# Side-chain swaps in a minibinder against DnaJ

The target was the chaperone protein DnaJ from asterids.

Target sequence: MGVDYYKILQVDRSAKDDDLKKAYRKLAMKWHPDKNPNNKKEAEAKFKQISEAYDVLSDPQRGRFMISSARKV

Starting binder: SIREMLREAARSSPRGPRYPRYGRVFLLVGDPDFTREDRFSLGIASLRLIRAEDGPSPAMDRLIRVLEEARAQ

Predicted complex (target, then binder):
Amino acid sequence: MGVDYYKILQVDRSAKDDDLKKAYRKLAMKWHPDKNPNNKKEAEAKFKQISEAYDVLSDPQRGRFMISSARKV
Amino acid sequence: SIREMLREAARSSPRGPRYPRYGRVFLLVGDPDFTREDRFSLGIASLRLIRAEDGPSPAMDRLIRVLEEARAQ
């Protein structure tokens, strides 16, 4: 089973760039390591996870391969 | 300025400024919906993730220190 970046960001698969940005901003604030001092390691892991999901989905070269590419080779 | 320092850090990255992770940092640091303190805190967390992946650089370390100092005032 592959990584579902849309689930990580808690957005629908039809999410557009603005939706991804809004979702990332909300999750980044929630899991902000400096705002979670009693759970810093977990917050850092979550922040890393949501940041990777955003980087993949927002990058036209890496994310949404099925959307940004007419064919897979 | 913070934007100029971000560009310098991106140029020092072994993956170059075209790698989308720095776009994520610009998104957080420049977001008008966040308070100035939250932007600095989120920017620091995002830069630390990039540093962990790319390895340290003088430009990256300097930028993180500047943001930490600005946040602490």

All structures and all effects of sequence changes were computed predictions, not measurements.

## 1. L27→D/L28→D

The first variant replaced neighboring leucines in binder helix 2: L27 lay against target K21 and Y54, and L28 against target Y24. Predicted binding was enhanced, and the variant became the template, the design on which further swaps were made.

The binder shifted, leaving D27 without a steady partner, while D28 hydrogen-bonded to target Y24 and binder E53 gained a salt bridge to target K48. Acidic groups plausibly suited the basic surface near target K21 and R25, although neither swap was tested alone.

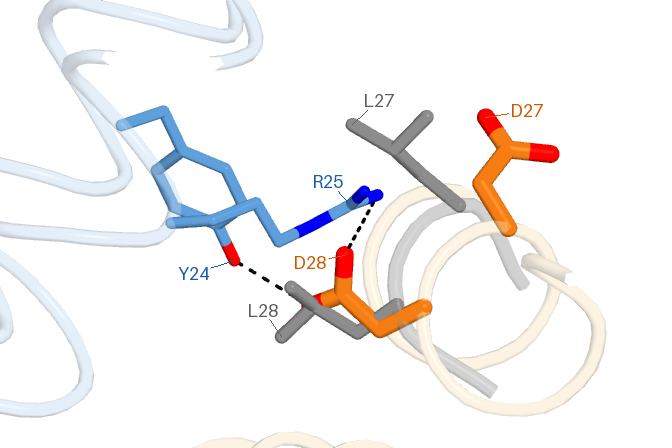
L27→D/L28→D near target Y24 and R25, with the old binder laid onto the new pose, old side chains gray, new ones orange and target residues blue. These views use one predicted model apiece and draw its polar contacts as dashes; the text follows the consensus of the predictions, so the two can differ.

## 2. A45→E

Binder A45, in helix 3, touched target H32 and F47. The predicted outcome of A45→E was an improvement, and the swap was kept.

Glutamate retained those contacts and reached target P33, while binder E37 gained a salt bridge to target K35. The longer side chain probably covered this patch better, outweighing the nearby like charge of target E44.

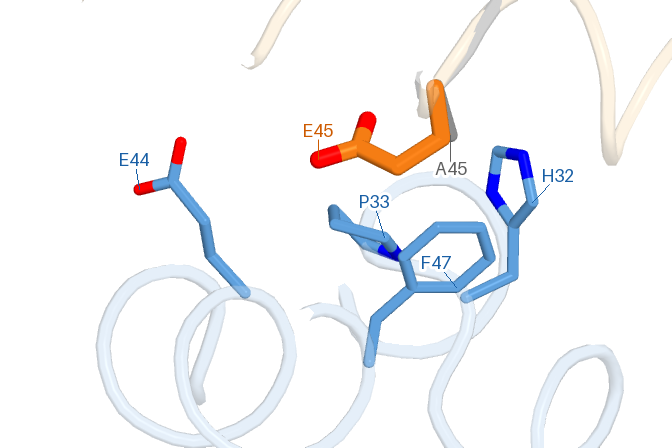
A45→E with target H32, P33, E44 and F47.

## 3. G23→Y/D38→V

Binder G23, in helix 2, had no consistent target contact, and D38, in helix 3, rested on target M29. Computed affinity after G23→Y/D38→V turned out far lower, so the template was retained.

No reliable binding pose emerged. A large ring in place of glycine may have disturbed helix 2, but the effects of the swaps could not be separated.

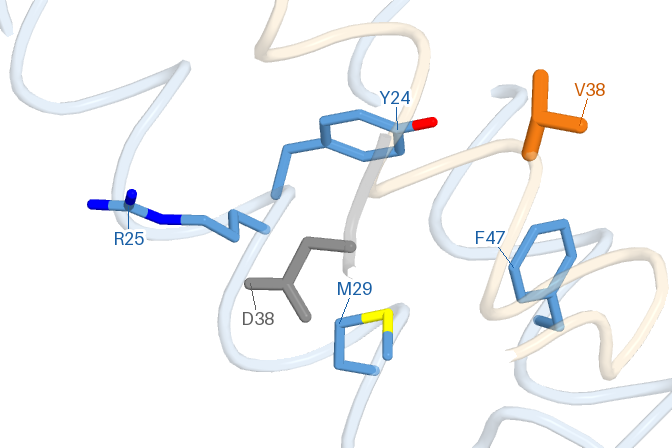
D38→V with target Y24, R25, M29 and F47, the variant laid onto the earlier design's pose.

## 4. G23→Y/E45→A

The same glycine swap was paired with a return to alanine at binder E45, which contacted target H32, P33 and F47. Versus the template, this variant was predicted to be much the weaker binder.

Y23 found no partner, A45 fell short of target P33, and the pose moved, separating binder D28 from target Y24. Tyrosine was common to this variant and the preceding one, which made it a suspect without proving it responsible.

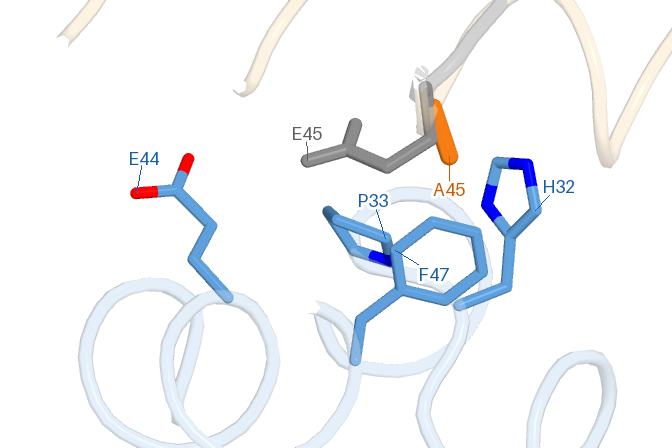
E45→A with target H32, P33, E44 and F47.

## 5. F34→L/M60→L

Binder F34, in a loop, lay against target K21, Y24 and R25, whereas M60, in helix 4, made no lasting target contact. F34→L/M60→L was evaluated as favorable for predicted binding, and both swaps were carried forward.

L34 touched only target R25, and L60 stayed off the interface. Binder D31 and D33 lost salt bridges to target K21, but binder R24 gained a hydrogen bond to target Y24 and packing against S51 and D55. The smaller loop residue may have let helix 2 settle, though L60 could also have contributed.

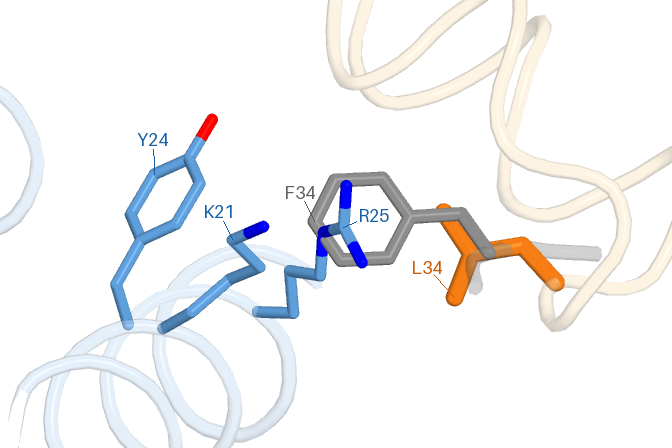
F34→L with target K21, Y24 and R25.

## 6. S46→T

Binder S46, in helix 3, only grazed target Y24 and F47. In the S46→T variant, modelled recognition of the target was poorer than in the template.

Threonine made the same marginal contacts, while binder D27 lost a backbone hydrogen bond to target R25 and binder D28 stopped packing against target Y24. The added methyl group may have nudged the neighboring helix out of place.

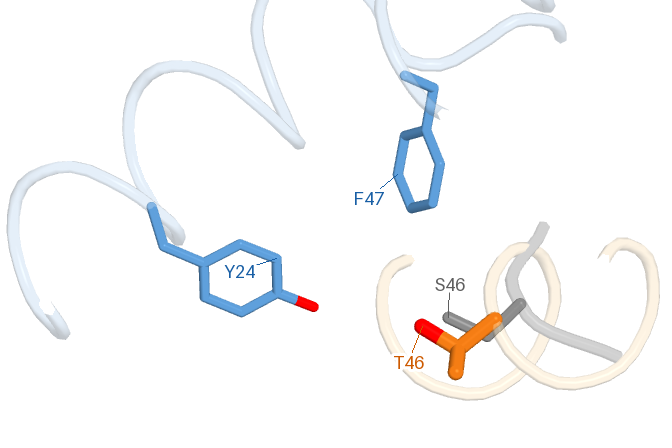
S46→T with target Y24 and F47.

## 7. L42→V

This swap shortened binder L42, which extended from helix 3 onto target R25 and M29. Predicted binding was greatly diminished.

The variant could not be placed on the target with confidence. Valine has less reach than leucine and is less suited to a helix, and either property could have undermined the middle of the interface.

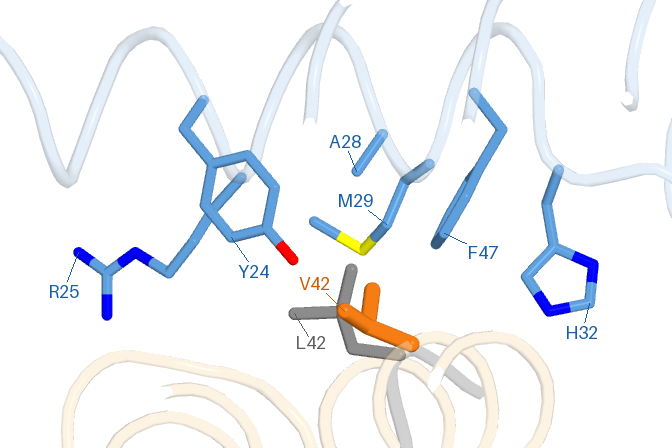
L42→V with target Y24, R25, A28, M29, H32 and F47.

## 8. L34→E/R48→H

Binder L34 leaned on target R25, and binder R48, in helix 3, formed a salt bridge with target D34. The computed outcome of L34→E/R48→H was a large loss of engagement.

E34 hardly reached target R25 despite their opposite charges, and H48 had no steady partner. Binder D28 also lost its salt bridge to R25. Giving up both nonpolar packing and charge pairing probably caused the decline, in unknown proportions.

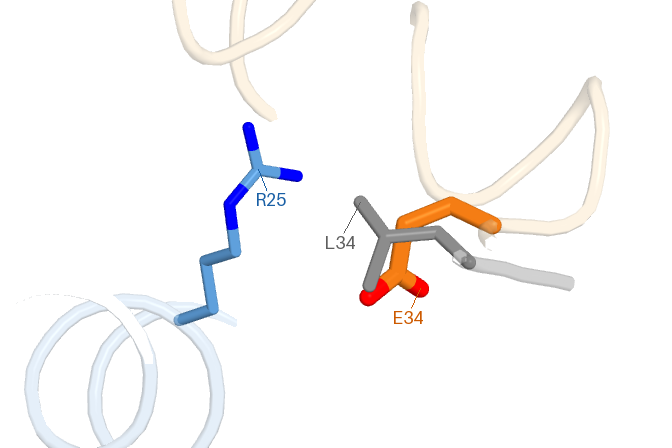
L34→E with target R25.

## 9. D31→L

Binder D31, a loop residue, both packed against target R25 and formed a salt bridge with it. Predicted affinity after D31→L turned out much lower.

Leucine preserved the packing but could not pair with the charge, and binder D27 lost its backbone hydrogen bond to the same arginine. This single swap suggested that the carboxylate mattered more than nonpolar contact here.

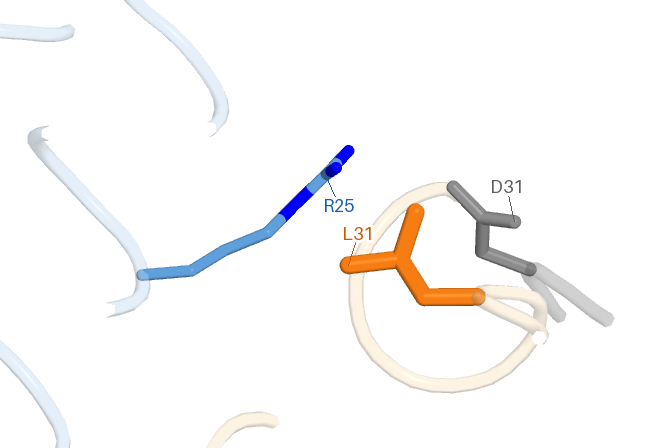
D31→L with target R25.

## 10. L34→K/E53→L

Binder L34 sat against target R25, while E53, in binder helix 3, was paired with target K48. Relative to the template, L34→K/E53→L was expected to bind far more weakly.

The prediction gave no dependable pose. Lysine would have put a positive charge beside target R25, and leucine could not form the salt bridge to K48, so either swap may have been costly.

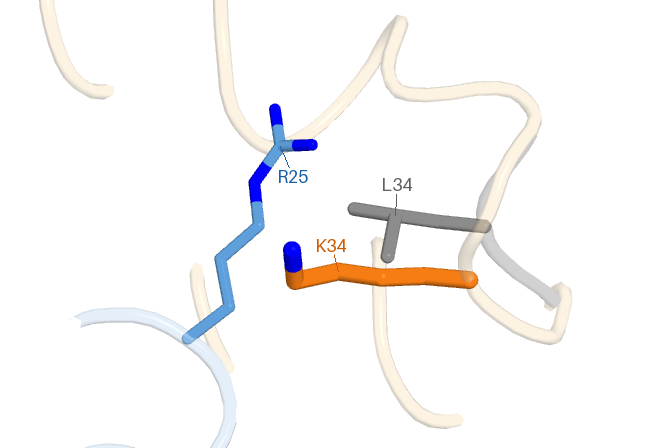
L34→K with target R25, the variant laid onto the earlier design's pose.

## 11. D38→W

Binder D38, which touched target M29, was exchanged for tryptophan. The predicted effect on binding was unfavorable.

W38 spread across target M29, H32 and K35, but binder S41 lost contact with M29, binder L42 with target R25, and binder R24 lost its hydrogen bond to target Y24. The bulky ring seemed to win its contacts at the expense of others.

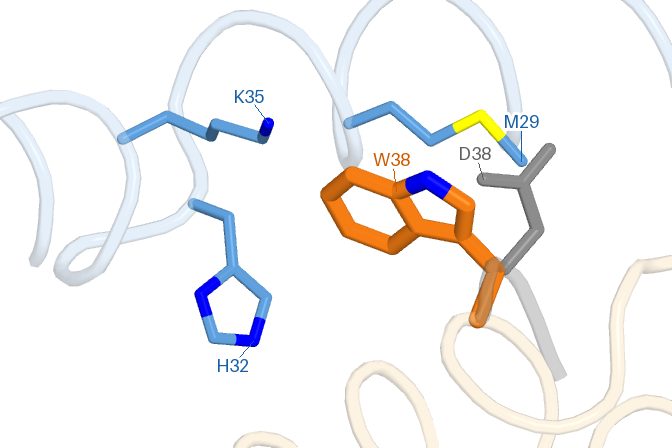
D38→W with target M29, H32 and K35.

## 12. D28→I/E45→L

Binder D28 hydrogen-bonded to target Y24 and formed a salt bridge with R25, while binder E45 covered target H32, P33 and F47. In the D28→I/E45→L variant, computed recognition was far poorer than in the template.

L45 kept the packing of glutamate, whereas I28 touched target Y24 without either polar interaction. Bonds from binder R24 and D27 to target Y24 and R25 also disappeared. That pattern pointed toward position 28, although the swaps were not separated.

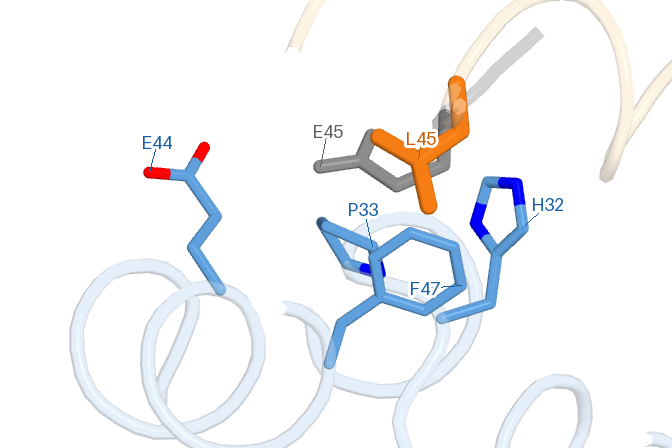
E45→L with target H32, P33, E44 and F47.

## 13. E45→D/R71→K

Both swaps conserved charge: binder E45 lay on target H32, P33 and F47, and R71, in binder helix 4, formed a salt bridge with target D34. Predicted binding was sharply diminished.

No convincing pose was found, so contacts could not explain the result. Both replacements were shorter, suggesting that reach or shape mattered at one or both positions.

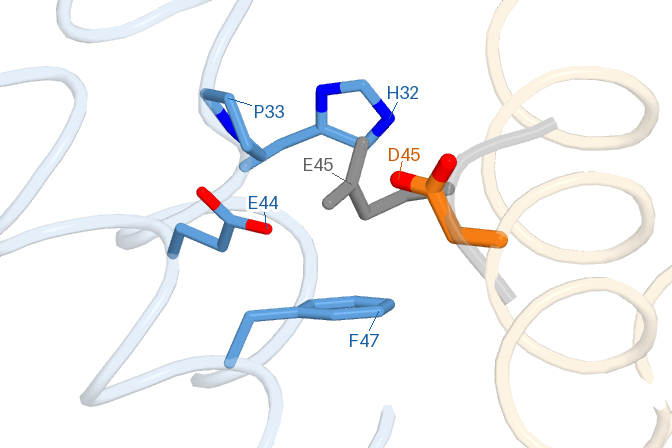
E45→D with target H32, P33, E44 and F47.

## 14. D28→E/L49→F

This variant enlarged binder D28, the partner of target Y24 and R25, and L49, which packed from helix 3 against target F47 and K48. The modelled outcome was a substantial loss of engagement.

E28 still hydrogen-bonded to target Y24 but no longer paired with R25. F49 kept target K48 and traded F47 for S51. Either larger side chain may have overshot its site.

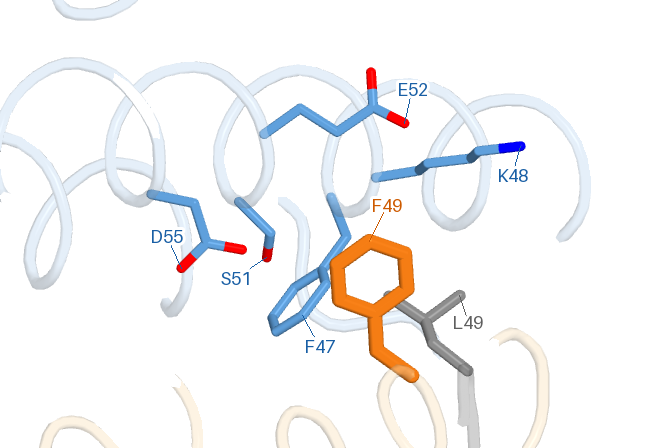
L49→F with target F47, K48, S51, E52 and D55.

## 15. E53→W/R71→Y

Aromatic residues replaced binder E53 and R71, which formed salt bridges with target K48 and D34, respectively. Predicted affinity turned out far lower.

W53 lay against target K48, and Y71 made no persistent contact. New salt bridges from binder R21 to target D55 and binder D38 to target K35 apparently did not make up for those removed.

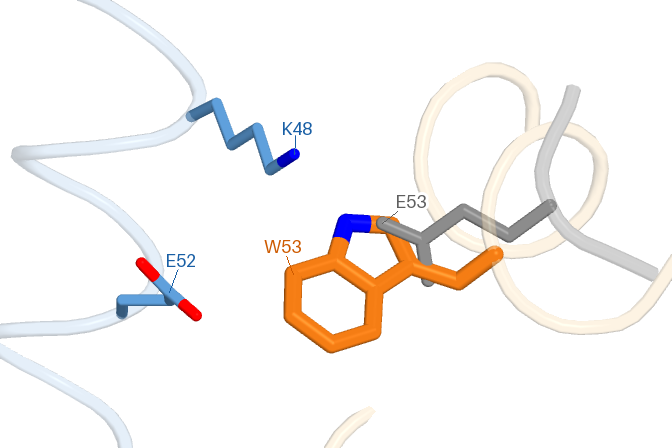
E53→W with target K48 and E52.

## 16. D38→V

Binder D38, resting on target M29, was changed to valine, this time alone. Versus the template, the variant was predicted to be the stronger binder, and it became the new template.

V38 touched the same methionine, with no contact changes elsewhere. A compact nonpolar group probably matched M29 better than a carboxylate, without the bulk of tryptophan. The result also pointed to G23→Y as the likelier liability in variant 3, although that variant had a different template.

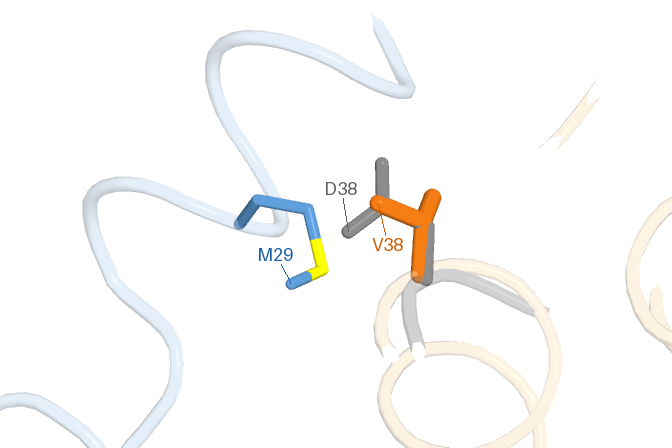
D38→V with target M29.

## 17. R48→K

Binder R48, paired with target D34, was replaced by lysine. The computed effect on binding was unfavorable.

K48 on the binder kept the positive charge but held no steady target contact. As histidine had also lost the salt bridge, the length and broad guanidinium group of arginine were probably needed to reach target D34.

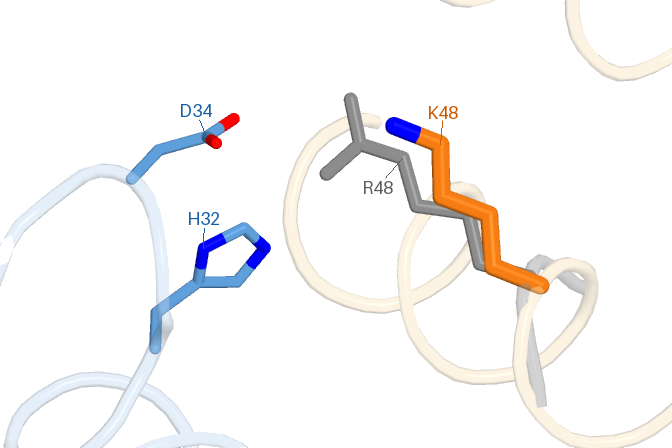
R48→K with target H32 and D34.

## 18. L42→V

This swap was repeated on the V38 template, where binder L42 contacted target R25, A28 and M29. Predicted recognition was far poorer than in the template.

A pose was obtained this time, with V42 touching target Y24, A28 and M29 but not R25, and binder R24 losing contact with target S51. The similar result on both templates suggested a need for the length and shape of leucine.

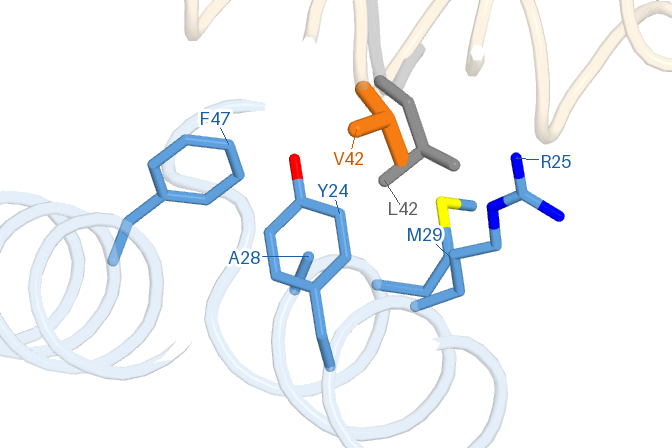
L42→V with target Y24, R25, A28, M29 and F47.

## 19. E45→A

Binder E45, spanning target H32, P33 and F47, was returned to alanine alone. Predicted binding was diminished, and the template was retained.

A45 kept target H32 and F47 but lost P33, supporting the inference that reach benefited this position. The decline was smaller than in variant 4, consistent with an added cost from G23→Y there.

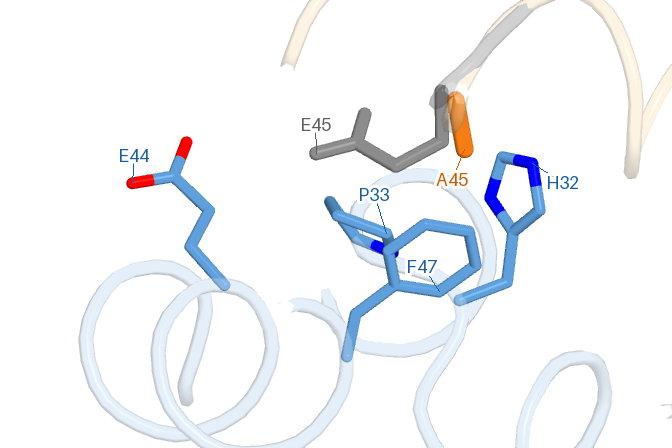
E45→A with target H32, P33, E44 and F47.

## Best design and the target's preferences

Variant 16 was the best overall, carrying L27→D/L28→D/F34→L/D38→V/A45→E/M60→L. Its interface was modelled with confidence, and it was predicted to bind far better than the starting design.

Final binder: SIREMLREAARSSPRGPRYPRYGRVFDDVGDPDLTREVRFSLGIESLRLIRAEDGPSPALDRLIRVLEEARAQ

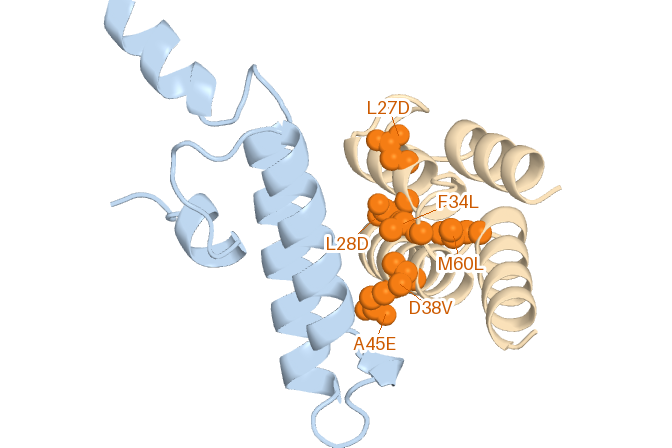
The whole final complex, with the target pale blue, the binder pale orange and side chains that differ from the start as orange spheres.

The predictions favored acidic binder residues around target Y24 and R25. D31 had the clearest support, while D27 and D28 were introduced together. Binder R24 extended this region by hydrogen-bonding to target Y24 and pairing with D55, though it was never varied.

Along helix 3, the predictions favored closely fitted side chains: valine at 38 against target M29, leucine at 42 against R25, A28 and M29, and glutamate at 45 across H32, P33 and F47. Arginine was preferred at 48, opposite target D34. Evidence for binder L34, L49, E53 and R71 came only from paired swaps.

The changes to avoid, according to the predictions, were removing the charge at binder position 31, shortening 42, 45 or 48, and introducing tryptophan at 38 or threonine at 46. Tyrosine at 23 and charged residues at 34 were also suspect. Neither conserving a charge nor adding contacts was enough to preserve predicted binding when the side chain fitted its site poorly.